How does a binder grip a largely hydrophobic patch with both acidic and basic side chains around it? That is the problem posed by this site on the nitrogen fixation protein NifHD from Thermodesulfobacteriales. Covering nonpolar surface is generally favorable, but taking water away from a charge is costly unless a partner replaces it.

Target sequence: MSKLCEIMAIVRPNKMLATKKALAEIGLPSFTAFPCFGRGRQAGRVGEISYPISPEVIEKAKDMGPTFIPKRIILAVVPEAMVEKVVQTIIKVNQTGQHGDGKIFVLPVEESYRVRTGEKNLEALF

Starting nanobody sequence: DVQLQASGGGSVQAGGSLRLSCVASQNISRFFAMGWYRQVPGSQRERVALIYGDGTDYAGSVEGRFTISRDNAKNSIYLQMNNLKPEDSAVYYCRAIGGRDYWGQGTQVTVSS

Co-folded model of the target and the binder:
Amino acid sequence: MSKLCEIMAIVRPNKMLATKKALAEIGLPSFTAFPCFGRGRQAGRVGEISYPISPEVIEKAKDMGPTFIPKRIILAVVPEAMVEKVVQTIIKVNQTGQHGDGKIFVLPVEESYRVRTGEKNLEALF
Amino acid sequence: DVQLQASGGGSVQAGGSLRLSCVASQNISRFFAMGWYRQVPGSQRERVALIYGDGTDYAGSVEGRFTISRDNAKNSIYLQMNNLKPEDSAVYYCRAIGGRDYWGQGTQVTVSS
Repeated sequence: MSKLCEIMAIVRPNKMLATKKALAEIGLPSFTAFPCFGRGRQAGRVGEISYPISPEVIEKAKDMGPTFIPKRIILAVVPEAMVEKVVQTIIKVNQTGQHGDGKIFVLPVEESYRVRTGEKNLEALF
Repeated sequence: DVQLQASGGGSVQAGGSLRLSCVASQNISRFFAMGWYRQVPGSQRERVALIYGDGTDYAGSVEGRFTISRDNAKNSIYLQMNNLKPEDSAVYYCRAIGGRDYWGQGTQVTVSS
């Protein structure tokens, strides 16, 4: 019996349409997407500081963007044998070489259930 | 649109073998998964075998006896069924999964004691 894995991809919102299209082109049956916020190298506003800080810290803060950046999370559960294909598809569409391209996590799934029927594991997916 | 044509069914005595074929009207590399399901009258279709990427999955009742394979050049999948048992008698359907579900018309397999 093939193991199931969850792919959790955190991508730029403006890449979602292309990502959905690419996943459809490889036939991925279903996935869930929702908005989120992330902090990366663009993290942190110094702005609501309640204690004195040096002028040098203030100057660096002017070059920083917002404290968090909108992102999208994509969740999909697939057989382990399909993980590489899905991951590489997401990477190909989202990769620019710049900070903020996102991250992909692959997590084991112990069991999966379809709520409507109680079908489990592979049957719950297809 | 995608059309699937299943063939290779027939009657065979227990212990015998059959090979099912399913030909798709489009390049099968576009599908996420393809496979075989079977149905006995009055029951729901049940999964027999799936092929996806470099992986396969079999129902426990057929593992070791059935082998699914794929030939991209012929836009076909196959099910080699060995050591057939009366309980394998059913209509066998091929399925392609890729955005939408596509089903073939089915081919009858009858295994007699």

Residues are numbered sequentially along each chain, not by an antibody scheme. All structures and binding outcomes here come from computation rather than experiment.

## Round 1: G53->E

Problem: Does the G53->E variant lose predicted affinity relative to the starting design?

Solution: No, it gains predicted affinity. Binder G53, in CDR2, only grazes target M82, whereas glutamate rests against target M82 and K85 and forms a salt bridge with the lysine. The charge pairing and added packing probably outweigh what binder Y52 gives up: a hydrogen bond to target S2 and contact with target A81. This variant becomes the running best.

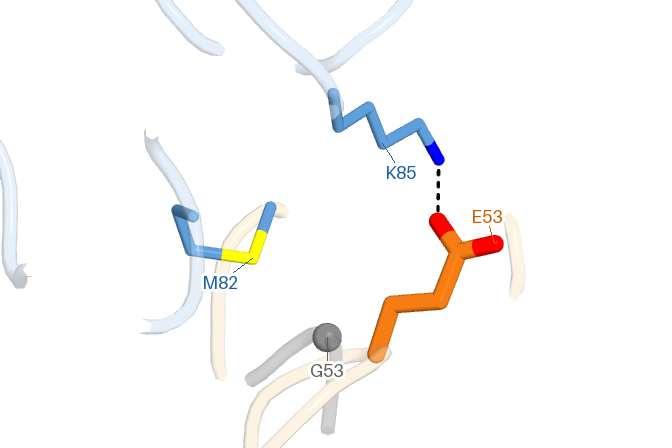
G53->E beside target M82 and K85, with the old side chain gray, the new one orange and target residues blue. Each close-up shows one of several predicted models, with close polar atoms joined by dashes; the text follows the consensus of the predictions, so the two can differ.

## Round 2: L50->K

Problem: How does the L50->K variant compare with the running best in computed affinity?

Solution: It is predicted to fall far short. The CDR2 leucine lies against target L122 and F126, both hydrophobic. The lysine variant cannot be placed reliably, so its contacts are unknown, but burying a charge among those side chains would likely be costly. L50 stays.

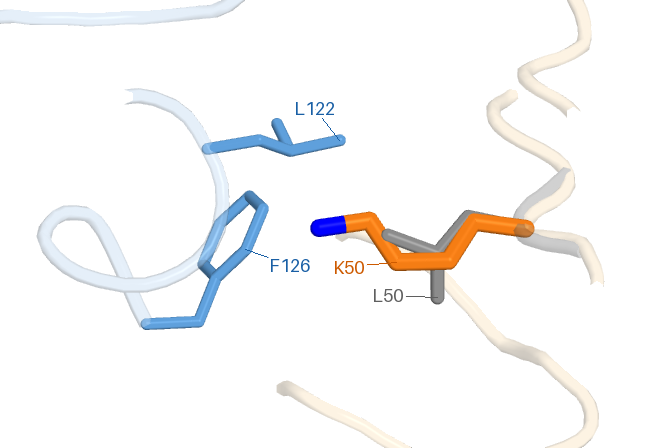
L50->K laid onto the earlier design's pose, with target L122 and F126.

## Round 3: G55->R

Problem: Is the G55->R variant expected to bind less well than the running best?

Solution: Yes, much weaker binding is predicted. Binder G55, in CDR2, only brushes target A81, and the arginine variant has no dependable pose. Glycine may matter here for its small size or for the backbone angles it permits, and it is retained.

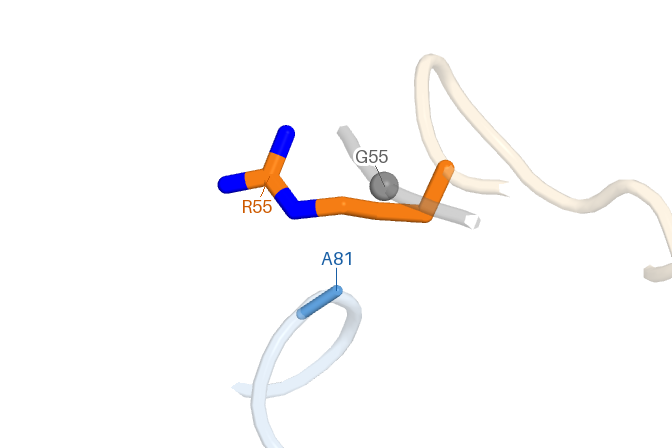
G55->R beside target A81.

## Round 4: G99->A

Problem: Would G99->A make the binder better?

Solution: Probably, yes: predicted binding improves. The CDR3 glycine skims target G27 and P29, and alanine skims only G27, so direct contact does not explain the gain. Binder F32, however, now reaches target V86. Alanine may restrict the loop and help neighboring residues settle. The edit joins E53 in the running best.

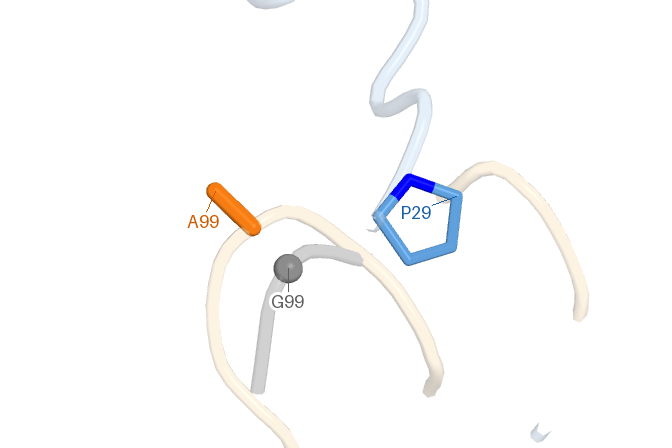
G99->A beside target P29.

## Round 5: R30->K

Problem: Does the R30->K variant lose modelled affinity for the target?

Solution: No, predicted affinity is preserved. At this CDR1 position, arginine and lysine both make only glancing contact with target E25, I26 and G27. Exchanging one positive side chain for another at the rim seems to matter little. The running best keeps R30.

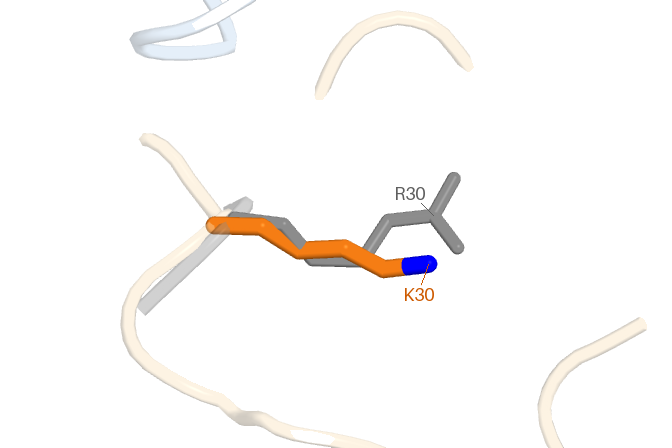
R30->K, with no target residue close enough to be drawn.

## Round 6: Y52->F

Problem: How does the computed affinity of the Y52->F variant compare with that of the running best?

Solution: It falls short in the prediction. The CDR2 tyrosine sits against target P79, M82 and F126. Phenylalanine keeps these contacts and adds target A81, while binder F32 gains target P79, so lost packing does not explain the result. The hydroxyl may contribute, although Y52 has no steady hydrogen bond to the target in the running best. Tyrosine stays.

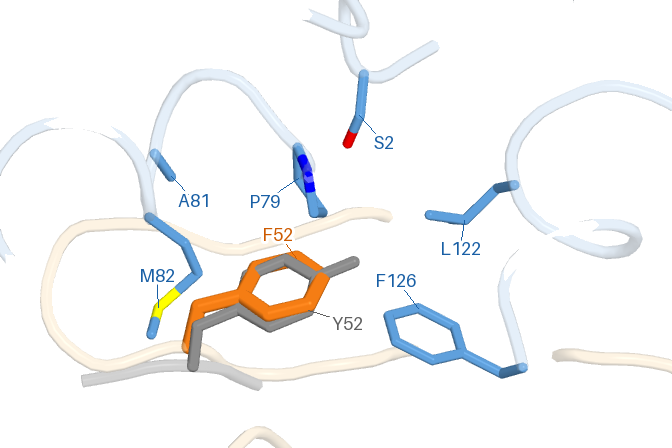
Y52->F among target S2, P79, A81, M82, L122 and F126.

## Round 7: G55->R with A99

Problem: With A99 now in the binder, is G55->R expected to weaken binding?

Solution: Yes, far weaker binding is again predicted. This time there is a pose, with arginine leaning on target A81, which glycine hardly reaches. Binder R47 gains packing against target E123, and binder Y52 trades contact with target F126 for a hydrogen bond to target S2. Binder D57 loses both its packing on S2 and its hydrogen bond to that residue's backbone. Accommodating arginine appears to unsettle CDR2, and the edit is dropped.

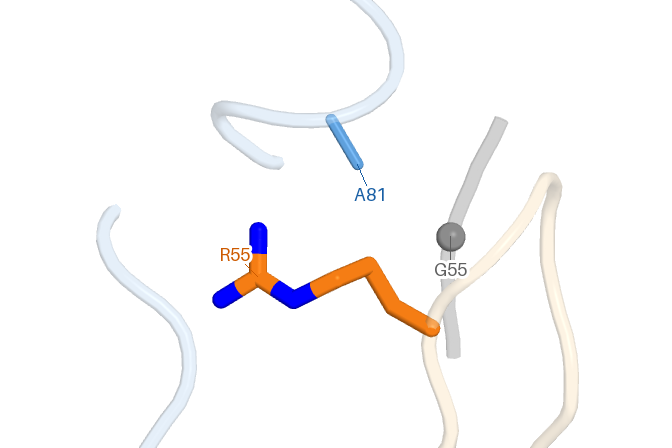
G55->R next to target A81.

## Round 8: G55->T

Problem: Would G55->T make the binder better?

Solution: Probably not; it looks worse in the model. Threonine, like glycine, scarcely meets target A81. Binder Y52 gains contact with A81 and a hydrogen bond to target S2 but leaves target F126, while binder E53 and D57 lose packing on target K85 and S2, respectively. Both replacements tried here seem to disturb the loop, with bulky arginine costing more. G55 stays.

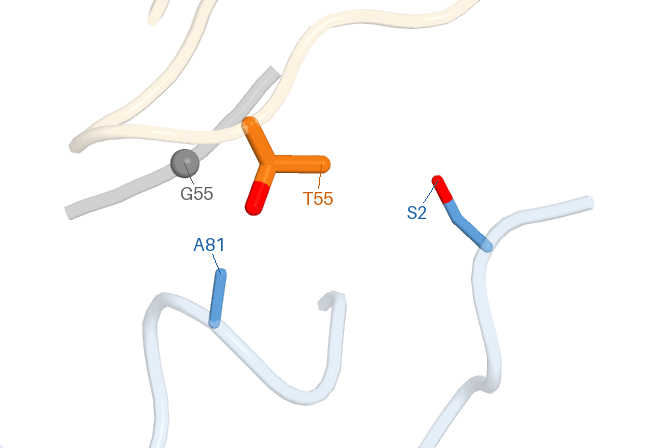
G55->T beside target S2 and A81.

## Round 9: D54->S

Problem: Does the D54->S variant lose predicted affinity for the target?

Solution: No, it is computed to gain affinity. Both aspartate and serine at this CDR2 position lightly touch target A81 and M82, so the contacts offer no explanation. A neutral side chain may be easier than a carboxylate to hold beside these nonpolar residues. S54 is carried forward with E53 and A99.

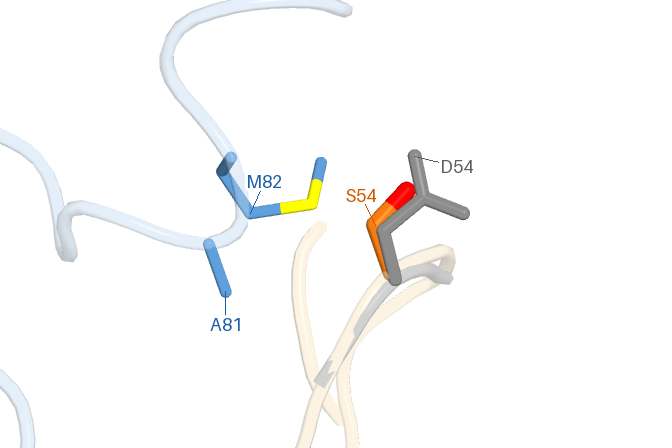
D54->S beside target A81 and M82.

## Round 10: Y52->I

Problem: Where does the Y52->I variant stand against the running best?

Solution: Its predicted affinity falls far below. Tyrosine spans target P79, M82 and F126, whereas the isoleucine variant yields no trustworthy pose. Since phenylalanine costs less, a broad, flat ring probably offers something that a branched hydrophobic side chain cannot. Y52 remains.

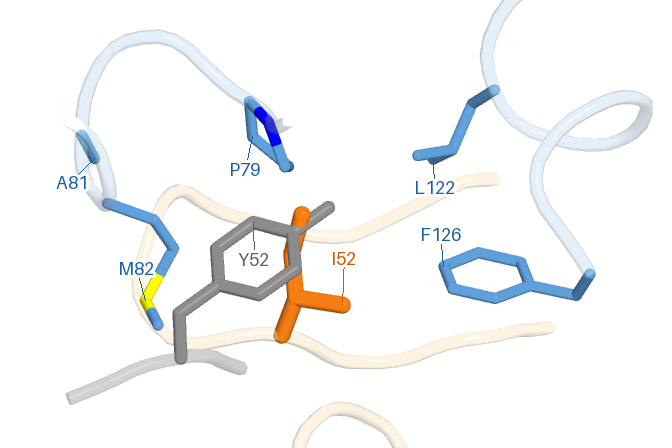
Y52->I among target P79, A81, M82, L122 and F126.

## Round 11: S29->G

Problem: Is the S29->G variant expected to bind less well than the running best?

Solution: No, comparable binding is predicted. Neither serine nor glycine at this CDR1 position makes lasting contact with the target, which likely explains the indifference. The edit is not adopted.

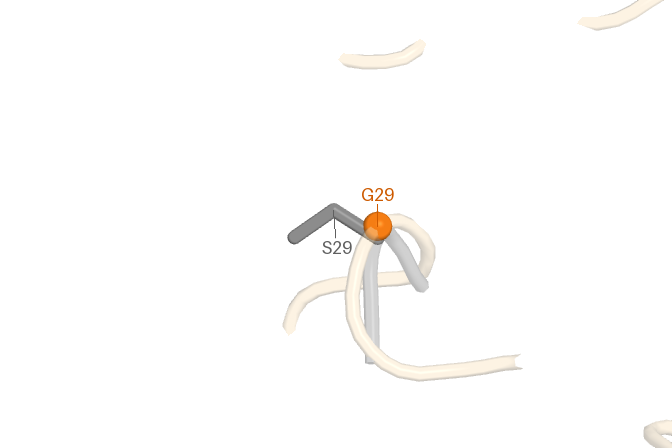
S29->G, with no target residue near enough to be drawn.

## Round 12: I97->L

Problem: Would I97->L make the binder better?

Solution: Probably not; modelled binding is weaker. Both isomers rest on target F126 from CDR3, so the contacts do not account for the difference. Isoleucine branches closer to the backbone, which may suit the local conformation or the fit against the ring. I97 stays.

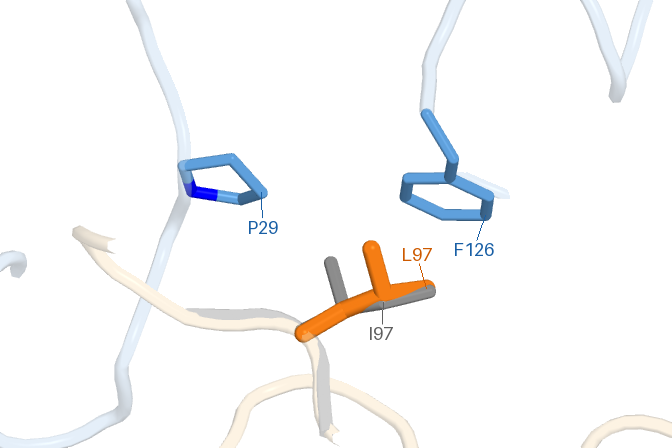
I97->L beside target P29 and F126.

## Round 13: L50->P

Problem: Does the L50->P variant lose modelled affinity for the target?

Solution: Yes, a large loss is predicted. Leucine covers target L122 and F126, but proline merely grazes L122, and binder E53 also loses its packing on target M82. Proline may distort the backbone as well. Together with the lysine result, this suggests a need for a nonpolar side chain with leucine's reach. L50 is kept.

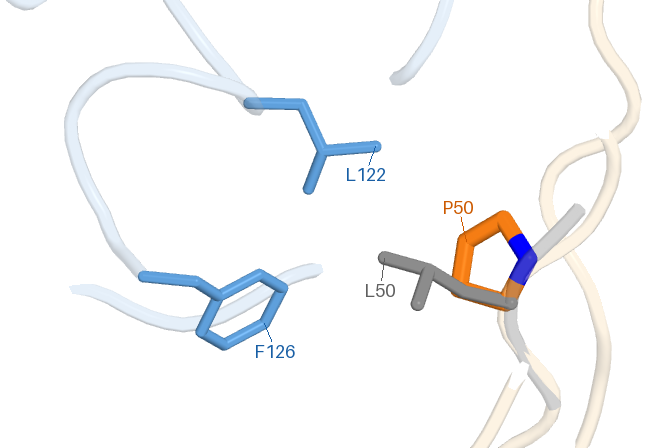
L50->P beside target L122 and F126.

## Round 14: F32->R

Problem: How does the F32->R variant compare with the running best?

Solution: It is expected to bind far more weakly. Binder F32, in CDR1, nestles among target G27, L28, P29, V78, P79, M82, V86 and F126. No reliable placement emerges with arginine, plausibly because this hydrophobic pocket cannot compensate for burying its charge. F32 stays.

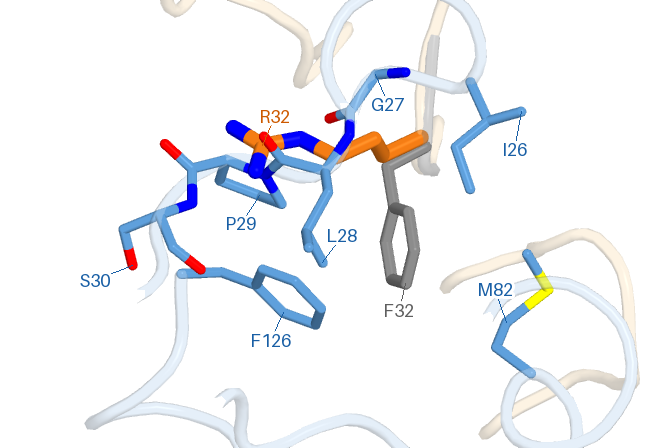
F32->R laid onto the earlier design's pose, with target residues including L28, P29, M82 and F126.

## Round 15: F32->G

Problem: Is the F32->G variant expected to bind less well than the running best?

Solution: Yes, weaker binding is predicted. The ring's packing disappears, and glycine instead makes a hydrogen bond to target I26, backbone to backbone. Binder Y52 gains contact with target A81 and binder S54 hydrogen-bonds to that residue's backbone, while binder E53 slips off target M82. The loss is smaller than with arginine, suggesting that vacating the pocket costs less than offering it a charge. The edit is set aside.

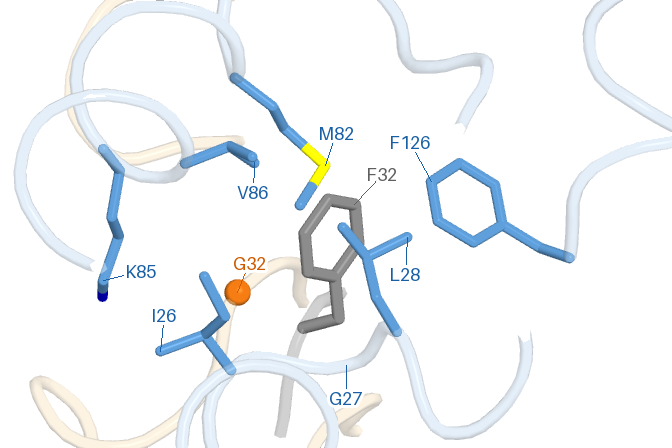
F32->G among target I26, G27, L28, M82, K85, V86 and F126.

## Round 16: F32->M

Problem: Would F32->M make the binder better?

Solution: Probably not; the prediction is worse. Methionine retains the contacts with target G27, L28, P29, V78 and M82 but misses P79, V86 and F126. Binder Y52, E53 and S54 change contacts just as they do with glycine. A flexible chain apparently fills this pocket less completely than an aromatic ring. F32 remains.

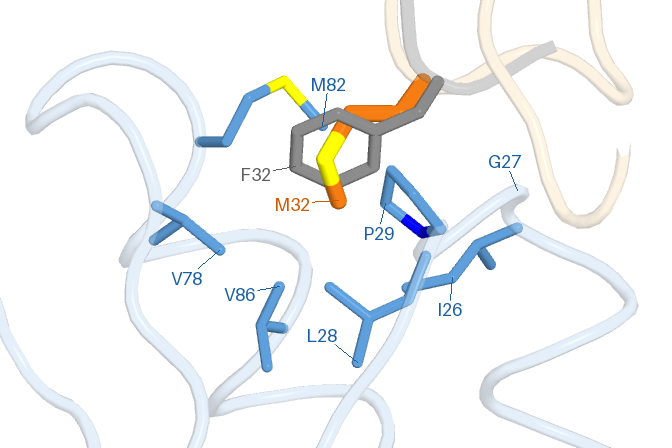
F32->M among target I26, G27, L28, P29, V78, M82 and V86.

## Round 17: Y52->H

Problem: Does the Y52->H variant lose predicted affinity for the target?

Solution: Yes, computed affinity drops sharply. The histidine variant has no convincing pose to compare with tyrosine's hold on target P79, M82 and F126. Its smaller, more polar ring probably suits that nonpolar surface poorly, so aromaticity alone seems insufficient. Y52 is retained.

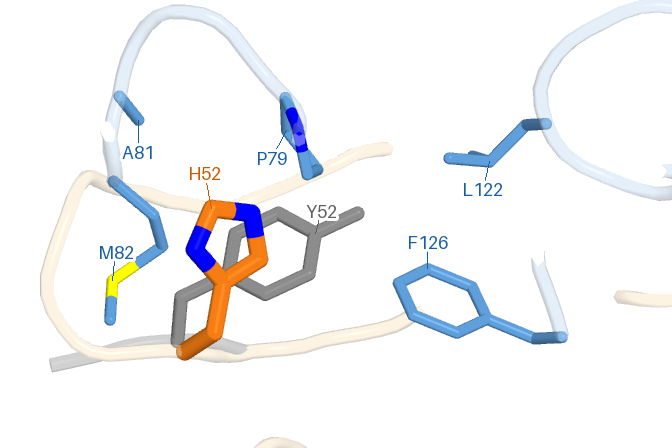
Y52->H laid onto the earlier design's pose, with target P79, A81, M82, L122 and F126.

## Round 18: D57->H

Problem: How does the D57->H variant compare with the running best in computed affinity?

Solution: It is predicted to fall far short. Aspartate and histidine at this CDR2 position both lie against target S2 and L122, leaving the loss unexplained by contacts. One possibility is that a compact negative side chain suits the target's nearby amino terminus. D57 stays.

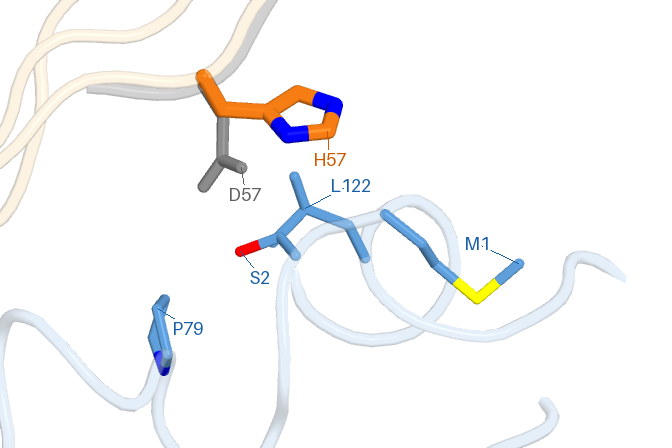
D57->H among target M1, S2, P79 and L122.

## What the target wants

The best design overall carries G53->E, G99->A and D54->S. It is predicted to bind far better than the starting nanobody, with moderate confidence in the modelled interface.

Final sequence: DVQLQASGGGSVQAGGSLRLSCVASQNISRFFAMGWYRQVPGSQRERVALIYESGTDYAGSVEGRFTISRDNAKNSIYLQMNNLKPEDSAVYYCRAIGARDYWGQGTQVTVSS

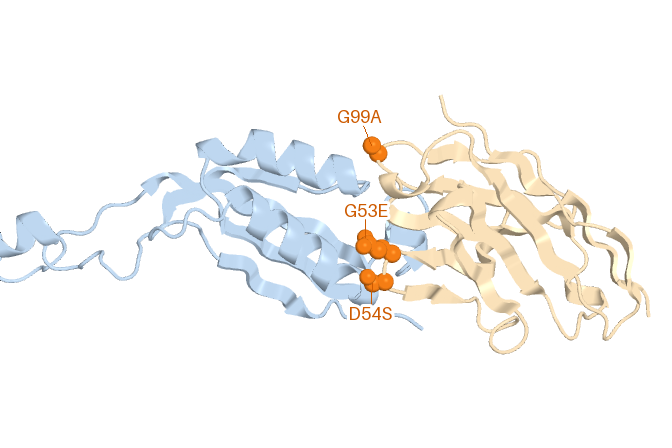
The whole final complex, with the target pale blue, the binder pale orange and the side chains changed by G53->E, D54->S and G99->A as orange spheres.

The predictions favor a hydrophobic core of specific shapes. Binder F32 fills the pocket around target L28, P29, V78 and M82, and binder Y52 spreads across target P79, M82 and F126. Binder L50 and I97 supply aliphatic packing on that same F126, which binder R95 also contacts.

Around this core, the predictions favor complementary charges: binder E53 pairs with target K85, and binder R47, never edited, pairs with target E123. They also prefer aspartate at binder position 57, neutral serine at 54, glycine at 55 and alanine at 99, while positions 29 and 30 tolerate the mild edits tried.

The edits to avoid, by these predictions, put positive charge into the core at binder positions 32 or 50, proline at 50, a side chain at 55 or histidine at 57. Even conservative replacements of F32, Y52 and I97 lower predicted affinity, so a binder is expected to do best by keeping these shapes and improving the chemistry around them.